The target is an S1 motif domain-containing protein from a Marinimicrobia bacterium, possibly just one domain of it. The binder is a 71-residue helical miniprotein.

Target sequence: MPDFNKITNDNIYSNTLITKKIEIPLKHIGANIKEYISHKMSQQMEGKCSVEGYIKPNTINIITYSSGLIHNNKIIFDVTFECLICFPVENMLIKCVVKNITKAGIRAELPETPTPLVAFLARDHHYKNNEYFSTVKENDEINVKIIGQRFELNDTSISVIGEIIAPEKQRKNKNKKPKLIID

Starting binder: QEFRRLTEADESFASFFELLVRLVRSKMAGGSDKDEVADAFEFLAEFAGPPSYLRERVREIRREFEEFLAQ

Modelled complex:
Amino acid sequence: MPDFNKITNDNIYSNTLITKKIEIPLKHIGANIKEYISHKMSQQMEGKCSVEGYIKPNTINIITYSSGLIHNNKIIFDVTFECLICFPVENMLIKCVVKNITKAGIRAELPETPTPLVAFLARDHHYKNNEYFSTVKENDEINVKIIGQRFELNDTSISVIGEIIAPEKQRKNKNKKPKLIID
Amino acid sequence: QEFRRLTEADESFASFFELLVRLVRSKMAGGSDKDEVADAFEFLAEFAGPPSYLRERVREIRREFEEFLAQ
């Protein structure tokens, strides 16, 4: 059972080893090819989603790259690098900041800039927490349990649908059964 | 071709999207304040995200919103 006092975002990134293909025009081949490869990898992938998840900016570290395969006026490298990947999973608990509130629900983000994750909390999914859900204001810090996630290649963040977790004071009242009011 | 996670077909995501569409359309039909409609549409657009299987639906609603603004 997760402890509310222990909900942090320290575990949202994993160090991951990835291999991807990159094409470089032959005119750029020279003594500084490793630096050129590094720059291209960062431009193409940092701050964006790949198959593995969201790649945190400024965390790509190239380990090795293949000998090139020449095709026309380009050379193709297989580049192996490590980076920090955000890939949220079901039931993960995260701490978010509220950005928008509508009658449909709440949109919140991890407080990191740029944010790796945008959370959507549907009002219709908060039947049991409706009172707490309705008290939330913009810029509030909230705890969110992840229900599901979605992202596509080159998205600049991962979208999640989540459930708001009420503060411990309200949870203590709910744990003390029976209450006079049943939702 | 775009990578698509299996969760894109998740019933929760589809249901929430349709709720947002109804919210935006209801506000436009009721003559709500333009800023209020814009807030609802931005929420919809952020949820749908680009690119997505919802791209054509968002374009449709955007077109309706632009017509509403021109009134």

The site lies mainly on the target's strands, at T102–R107, F120–A122, I147–R150 and S159–I161, with helical D124 and H125 and loop residues E152 and D155 alongside. Every structure and binding change here comes from a computational model, not from experiment. Each step mutates the running best, initially the starting binder, whose placement on the target is uncertain.

## Step 1: Positions 5 and 43

Q: What do R5→N and F43→H do to the predicted interaction with the target?

A: They loosen it, and are dropped. The binder loses a positive charge in its opening loop and gains a more polar ring in helix 2. Neither version docks reliably, so the comparison is tentative and no contact explains it.

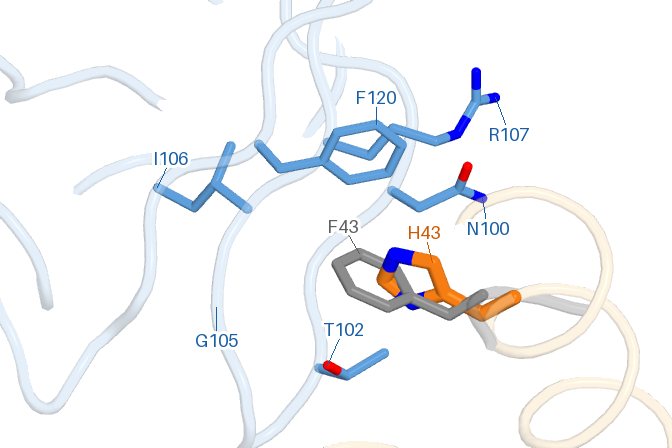
F43→H near target T102, I106 and F120, with the old side chain gray, the new one orange and target residues blue. Only one of the repeated predictions is pictured each time, with dashes for its possible hydrogen bonds; the text goes by what most predictions agree on, which may be fewer bonds.

## Step 2: Positions 43 and 52

Q: Would F43→M with S52→Q be expected to bind any differently from the running best?

A: No, essentially no differently, so the starting binder stays. Methionine keeps position 43 hydrophobic, while glutamine lengthens a polar side chain in helix 3. Placement remains too uncertain to say what either touches.

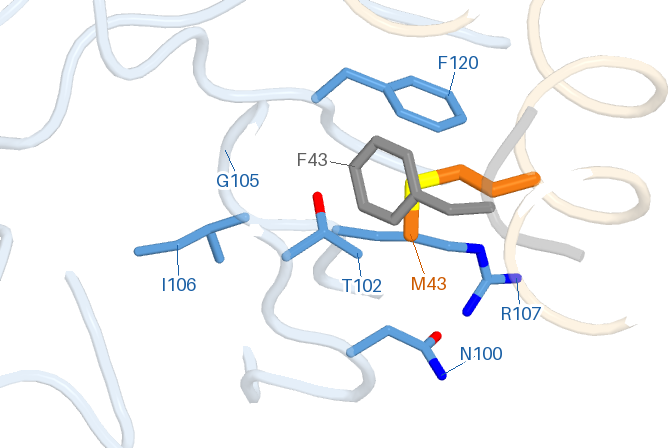
F43→M near target T102, R107 and F120.

## Step 3: Positions 43 and 50

Q: Might the variant with F43→S and P50→R bind more poorly?

A: Yes, poorer binding is expected, and it is set aside. Serine removes a large nonpolar surface, and arginine replaces a rigid loop proline with a flexible, charged residue. Either could matter, but there is no dependable pose to consult.

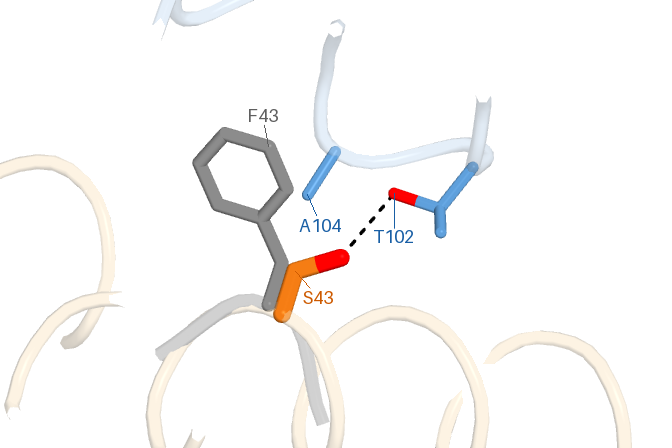
F43→S near target T102 and A104, with the old binder laid onto the new pose.

## Step 4: Position 16

Q: If you tried F16→E, what outcome would you anticipate?

A: A decline in predicted binding, so it is not kept. An acid replaces an aromatic ring in helix 1. With docking still unresolved, the cause is unclear.

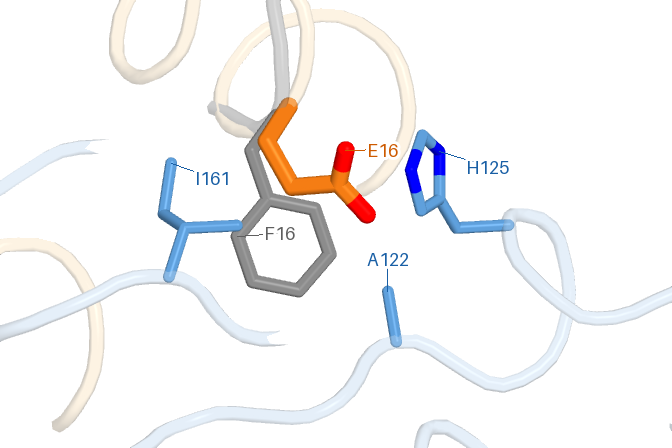
F16→E near target A122, H125 and I161, with the old binder laid onto the new pose.

## Step 5: Positions 5, 16, 23 and 47

Q: What news do R5→N, F16→E, L23→T and F47→H bring for binding?

A: Bad news: predicted binding suffers, and the starting binder remains. Three hydrophobic residues across helices 1 and 2 turn polar at once, which may remove useful packing surface. Without a reliable pose, that is only a guess.

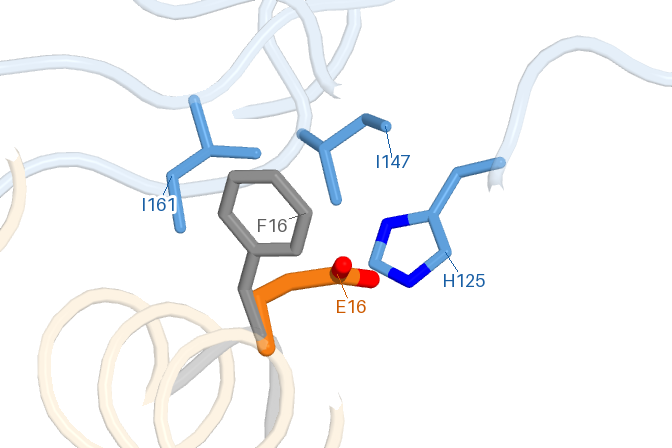
F16→E near target H125, I147 and I161, with the old binder laid onto the new pose.

## Step 6: Positions 12, 16, 40 and 50

Q: What do S12→L, F16→E, A40→S and P50→S do to the interaction?

A: They tighten it in the model, and all four enter the running best. A credible pose now appears. In helix 1, L12 packs against the target's I147 and I161, a natural hydrophobic match. E16 hydrogen-bonds to target H125 and rests on I161, though it lies near the like-charged D124. S40 in helix 2 grazes target K103 and A104, and loop residue S50 hydrogen-bonds to target D155.

No single mutation can take the credit. F16→E scored below the starting binder on its own, so either its effect depends on its companions or they outweigh it.

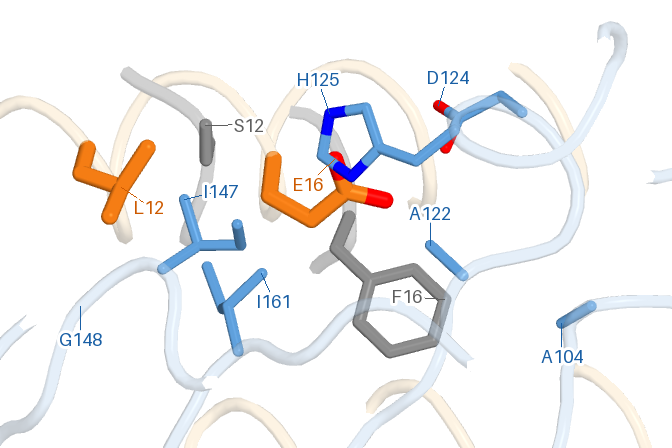
F16→E and S12→L with target D124, H125, I147 and I161.

## Step 7: Position 23

Q: Would L23→T leave the binder binding any differently?

A: Yes, more strongly by prediction, and it is carried forward. In helix 1, leucine lay against the target's A104, whereas threonine hydrogen-bonds to target D124. Giving that acid a hydroxyl partner plausibly outweighs the loss of a bond from the binder's A48 backbone to target R150. The same mutation appeared in step 5, but in a different background and among other changes.

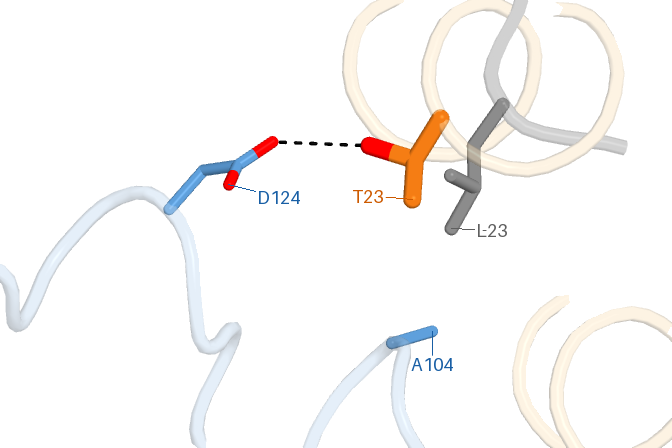
L23→T with target A104 and D124.

## Step 8: Positions 36 and 39

Q: Might the variant with E36→W and D39→Q bind more poorly?

A: Yes, much poorer binding is expected, and both are discarded. In helix 2, E36 lay against the target's K103, and tryptophan reaches T102 as well. Position 39 touches target T102 either way. These contacts do not explain the fall, though removing two acids near a target lysine may sacrifice electrostatic attraction.

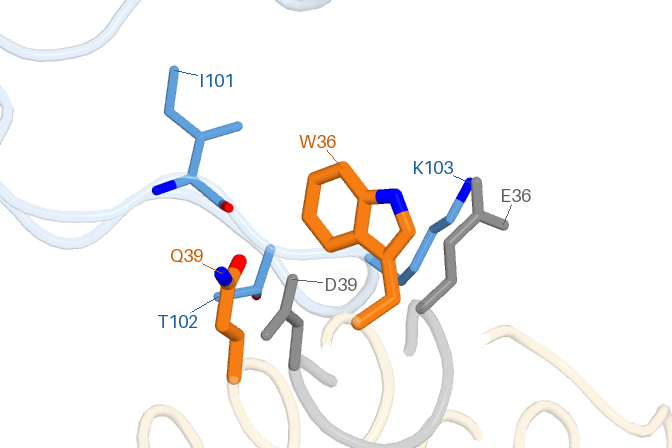
E36→W and D39→Q with target T102 and K103.

## Step 9: Positions 40 and 43

Q: If you tried S40→N with F43→Y, what would you anticipate?

A: A decline in computed binding, so the running best stands. The binder's F43 nestles against target T102, A104, G105, I106, R107 and F120, but tyrosine retains only A104, G105 and F120. N40 merely brushes target K103 and A104, much as serine did. Poorer seating of the ring is a plausible cause, although this pair cannot establish it.

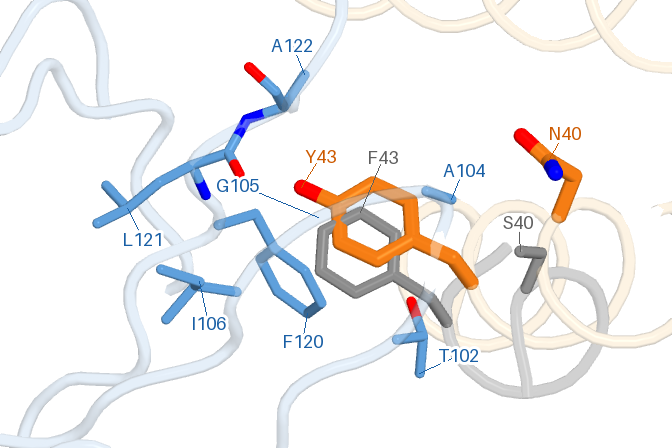
F43→Y and S40→N with target T102, A104, I106 and F120.

## Step 10: Position 19

Q: What news does L19→K bring for binding?

A: Unwelcome news: predicted binding drops, and leucine stays. From helix 1, L19 packs against the target's D124 and H125. Lysine keeps only H125 and forms no salt bridge with D124, while the binder's D39 loses touch with target T102. Leucine's branched, nonpolar shape seems more useful here than an opposite charge.

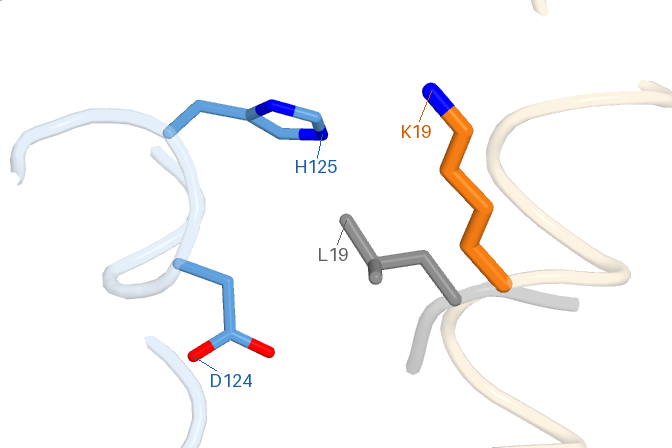
L19→K with target D124 and H125.

## Step 11: Position 43

Q: What does F43→Y alone do to the interaction?

A: It is predicted to loosen it, and is not adopted. Tyrosine gains a hydrogen bond to the target's L121 backbone but loses contact with R107, and the pose shifts. The binder's T23 loses its bond to target D124, and its D39 leaves target T102. Accommodating the hydroxyl apparently costs more than the new bond returns, which also fits step 9.

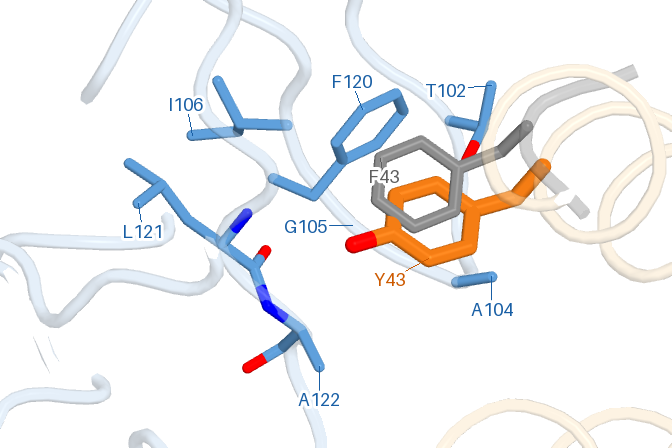
F43→Y with target A104, I106, F120 and L121.

## Step 12: Positions 8 and 32

Q: Would E8→R with S32→D change how the binder binds?

A: Yes, it is predicted to bind far more strongly, and both join the running best. Neither position 8 in helix 1 nor position 32 in a loop touches the target steadily, before or after, so contacts leave the gain unexplained. Longer-range electrostatics or a steadier binder fold are possibilities.

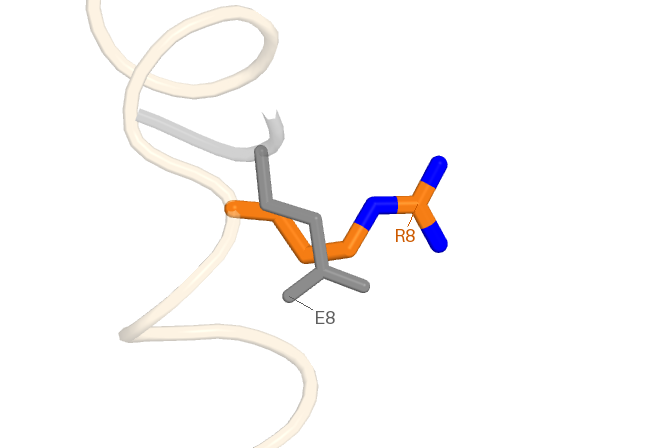
E8→R, with no target residue close enough to be drawn.

## Step 13: Positions 53 and 59

Q: Might the variant with Y53→F and R59→A bind more poorly?

A: No, it should bind better according to the model, and it becomes the running best. Both mutations lie in helix 3. Y53 had no lasting target contact, but F53 packs against the target's R150. Position 59 makes none in either form.

The binder's A9 now also touches target R150, its D10 forms a salt bridge with that arginine, and its S52 backbone bonds to target E152. Lost are binder F13's contact with target G148, T23's with A104, and F47's backbone bond to R150. Surrounding the arginine with a ring and an acid may drive the gain, but neither mutation is tested alone.

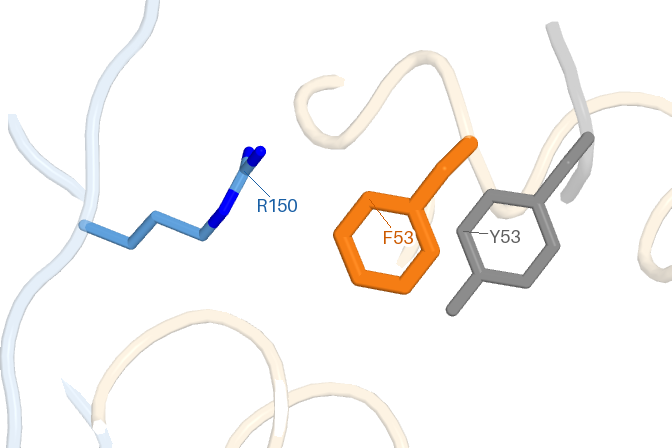
Y53→F with target R150.

## Step 14: Positions 19 and 20

Q: If you tried L19→A with L20→M, what would you anticipate?

A: A steep decline in predicted binding, so neither is retained. Alanine hardly reaches the target's D124 and loses H125, both of which L19 covered. Next door in helix 1, L20 only skimmed target A104 and A122, while methionine presses on A122. Lost packing at position 19 would agree with step 10, but methionine may contribute too.

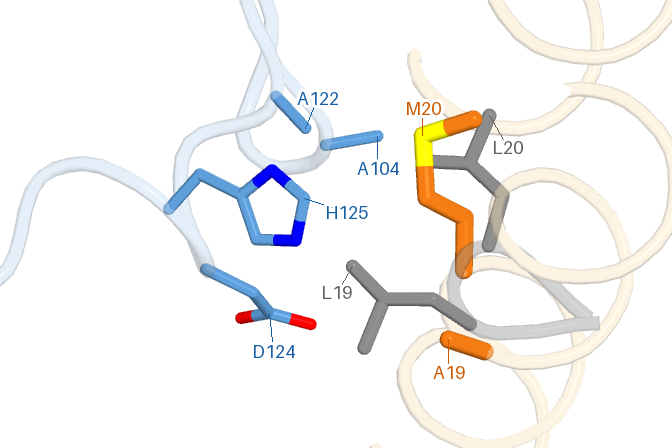
L19→A and L20→M with target A104, A122, D124 and H125.

## Step 15: Positions 20 and 46

Q: What news do L20→M and E46→Q bring for binding?

A: Very bad news: modelled binding falls sharply, and the pair is rejected. In helix 2, glutamine still packs against the target's R107 and F120, but glutamate's salt bridge to R107 becomes a neutral hydrogen bond. M20 again presses on target A122. Losing the charge pair is a likely cost, yet L20→M features in both this fall and the previous one, so the blame cannot be divided.

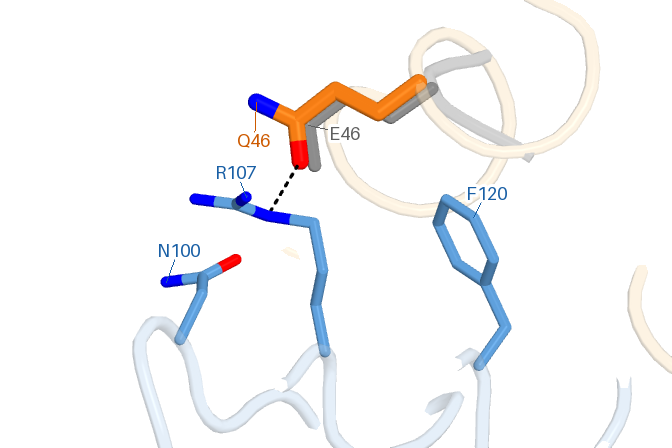
E46→Q with target N100, R107 and F120.

## Step 16: Positions 27 and 52

Q: What do K27→Q and S52→P do to the interaction?

A: Nothing notable: the predicted interaction holds, and the running best is unchanged. Q27 in helix 1 sits more closely against the target's K103 than lysine did. Proline trades S52's hydrogen bonds with target E152 for simple packing. Elsewhere, binder R8 and D32 form salt bridges with target E90 and K103 respectively, and binder T23 regains target A104, while binder A9 leaves target R150. Gains and losses may roughly cancel.

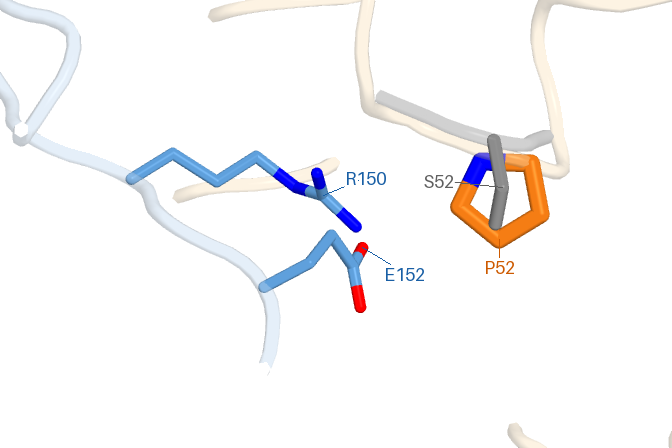
S52→P with target R150 and E152.

## The overall best

The design from step 13 is the best, with a confidently modelled interface and far stronger predicted binding than the start. It carries E8→R, S12→L, F16→E, L23→T, S32→D, A40→S, P50→S, Y53→F and R59→A.

Final binder: QEFRRLTRADELFASEFELLVRTVRSKMAGGDDKDEVADSFEFLAEFAGSPSFLRERVAEIRREFEEFLAQ

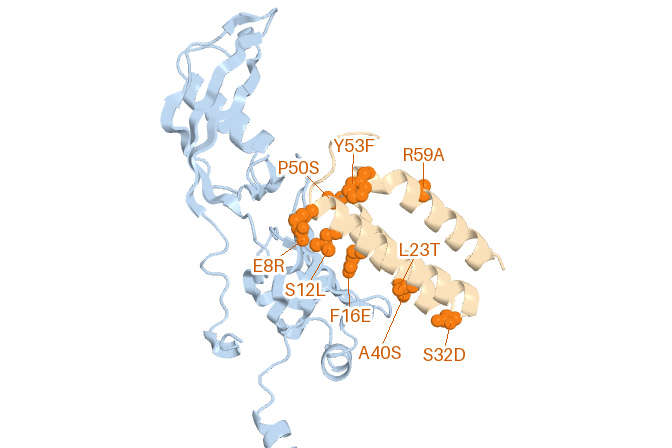
The final complex, target pale blue and binder pale orange, with side chains that differ from the start as orange spheres.

## What this target wants

The predictions favor nonpolar side chains against the target's strands: binder F43 on the T102–R107 stretch and F120, F47 on F120 and I161, and L12 and F13 around I161. They also favor leucine at binder position 19, against target D124 and H125.

Around this core, the favored design pairs binder acids with target arginines, E46 with R107 and D10 with R150, and sets its F53 against R150. Binder hydroxyls at T23, S50 and S52 meet target D124, D155 and E152, while binder E16 bonds to target H125. Of these, only T23 is tested alone in a reliable pose. Binder R8 and D32 are favored as a pair, for unclear reasons.

In the binder, the predictions argue against tyrosine at 43 and lysine at 19. They also discourage replacing the acids at 36 and 39, shrinking L19, neutralizing E46 or placing methionine at 20, although those warnings rest on paired mutations.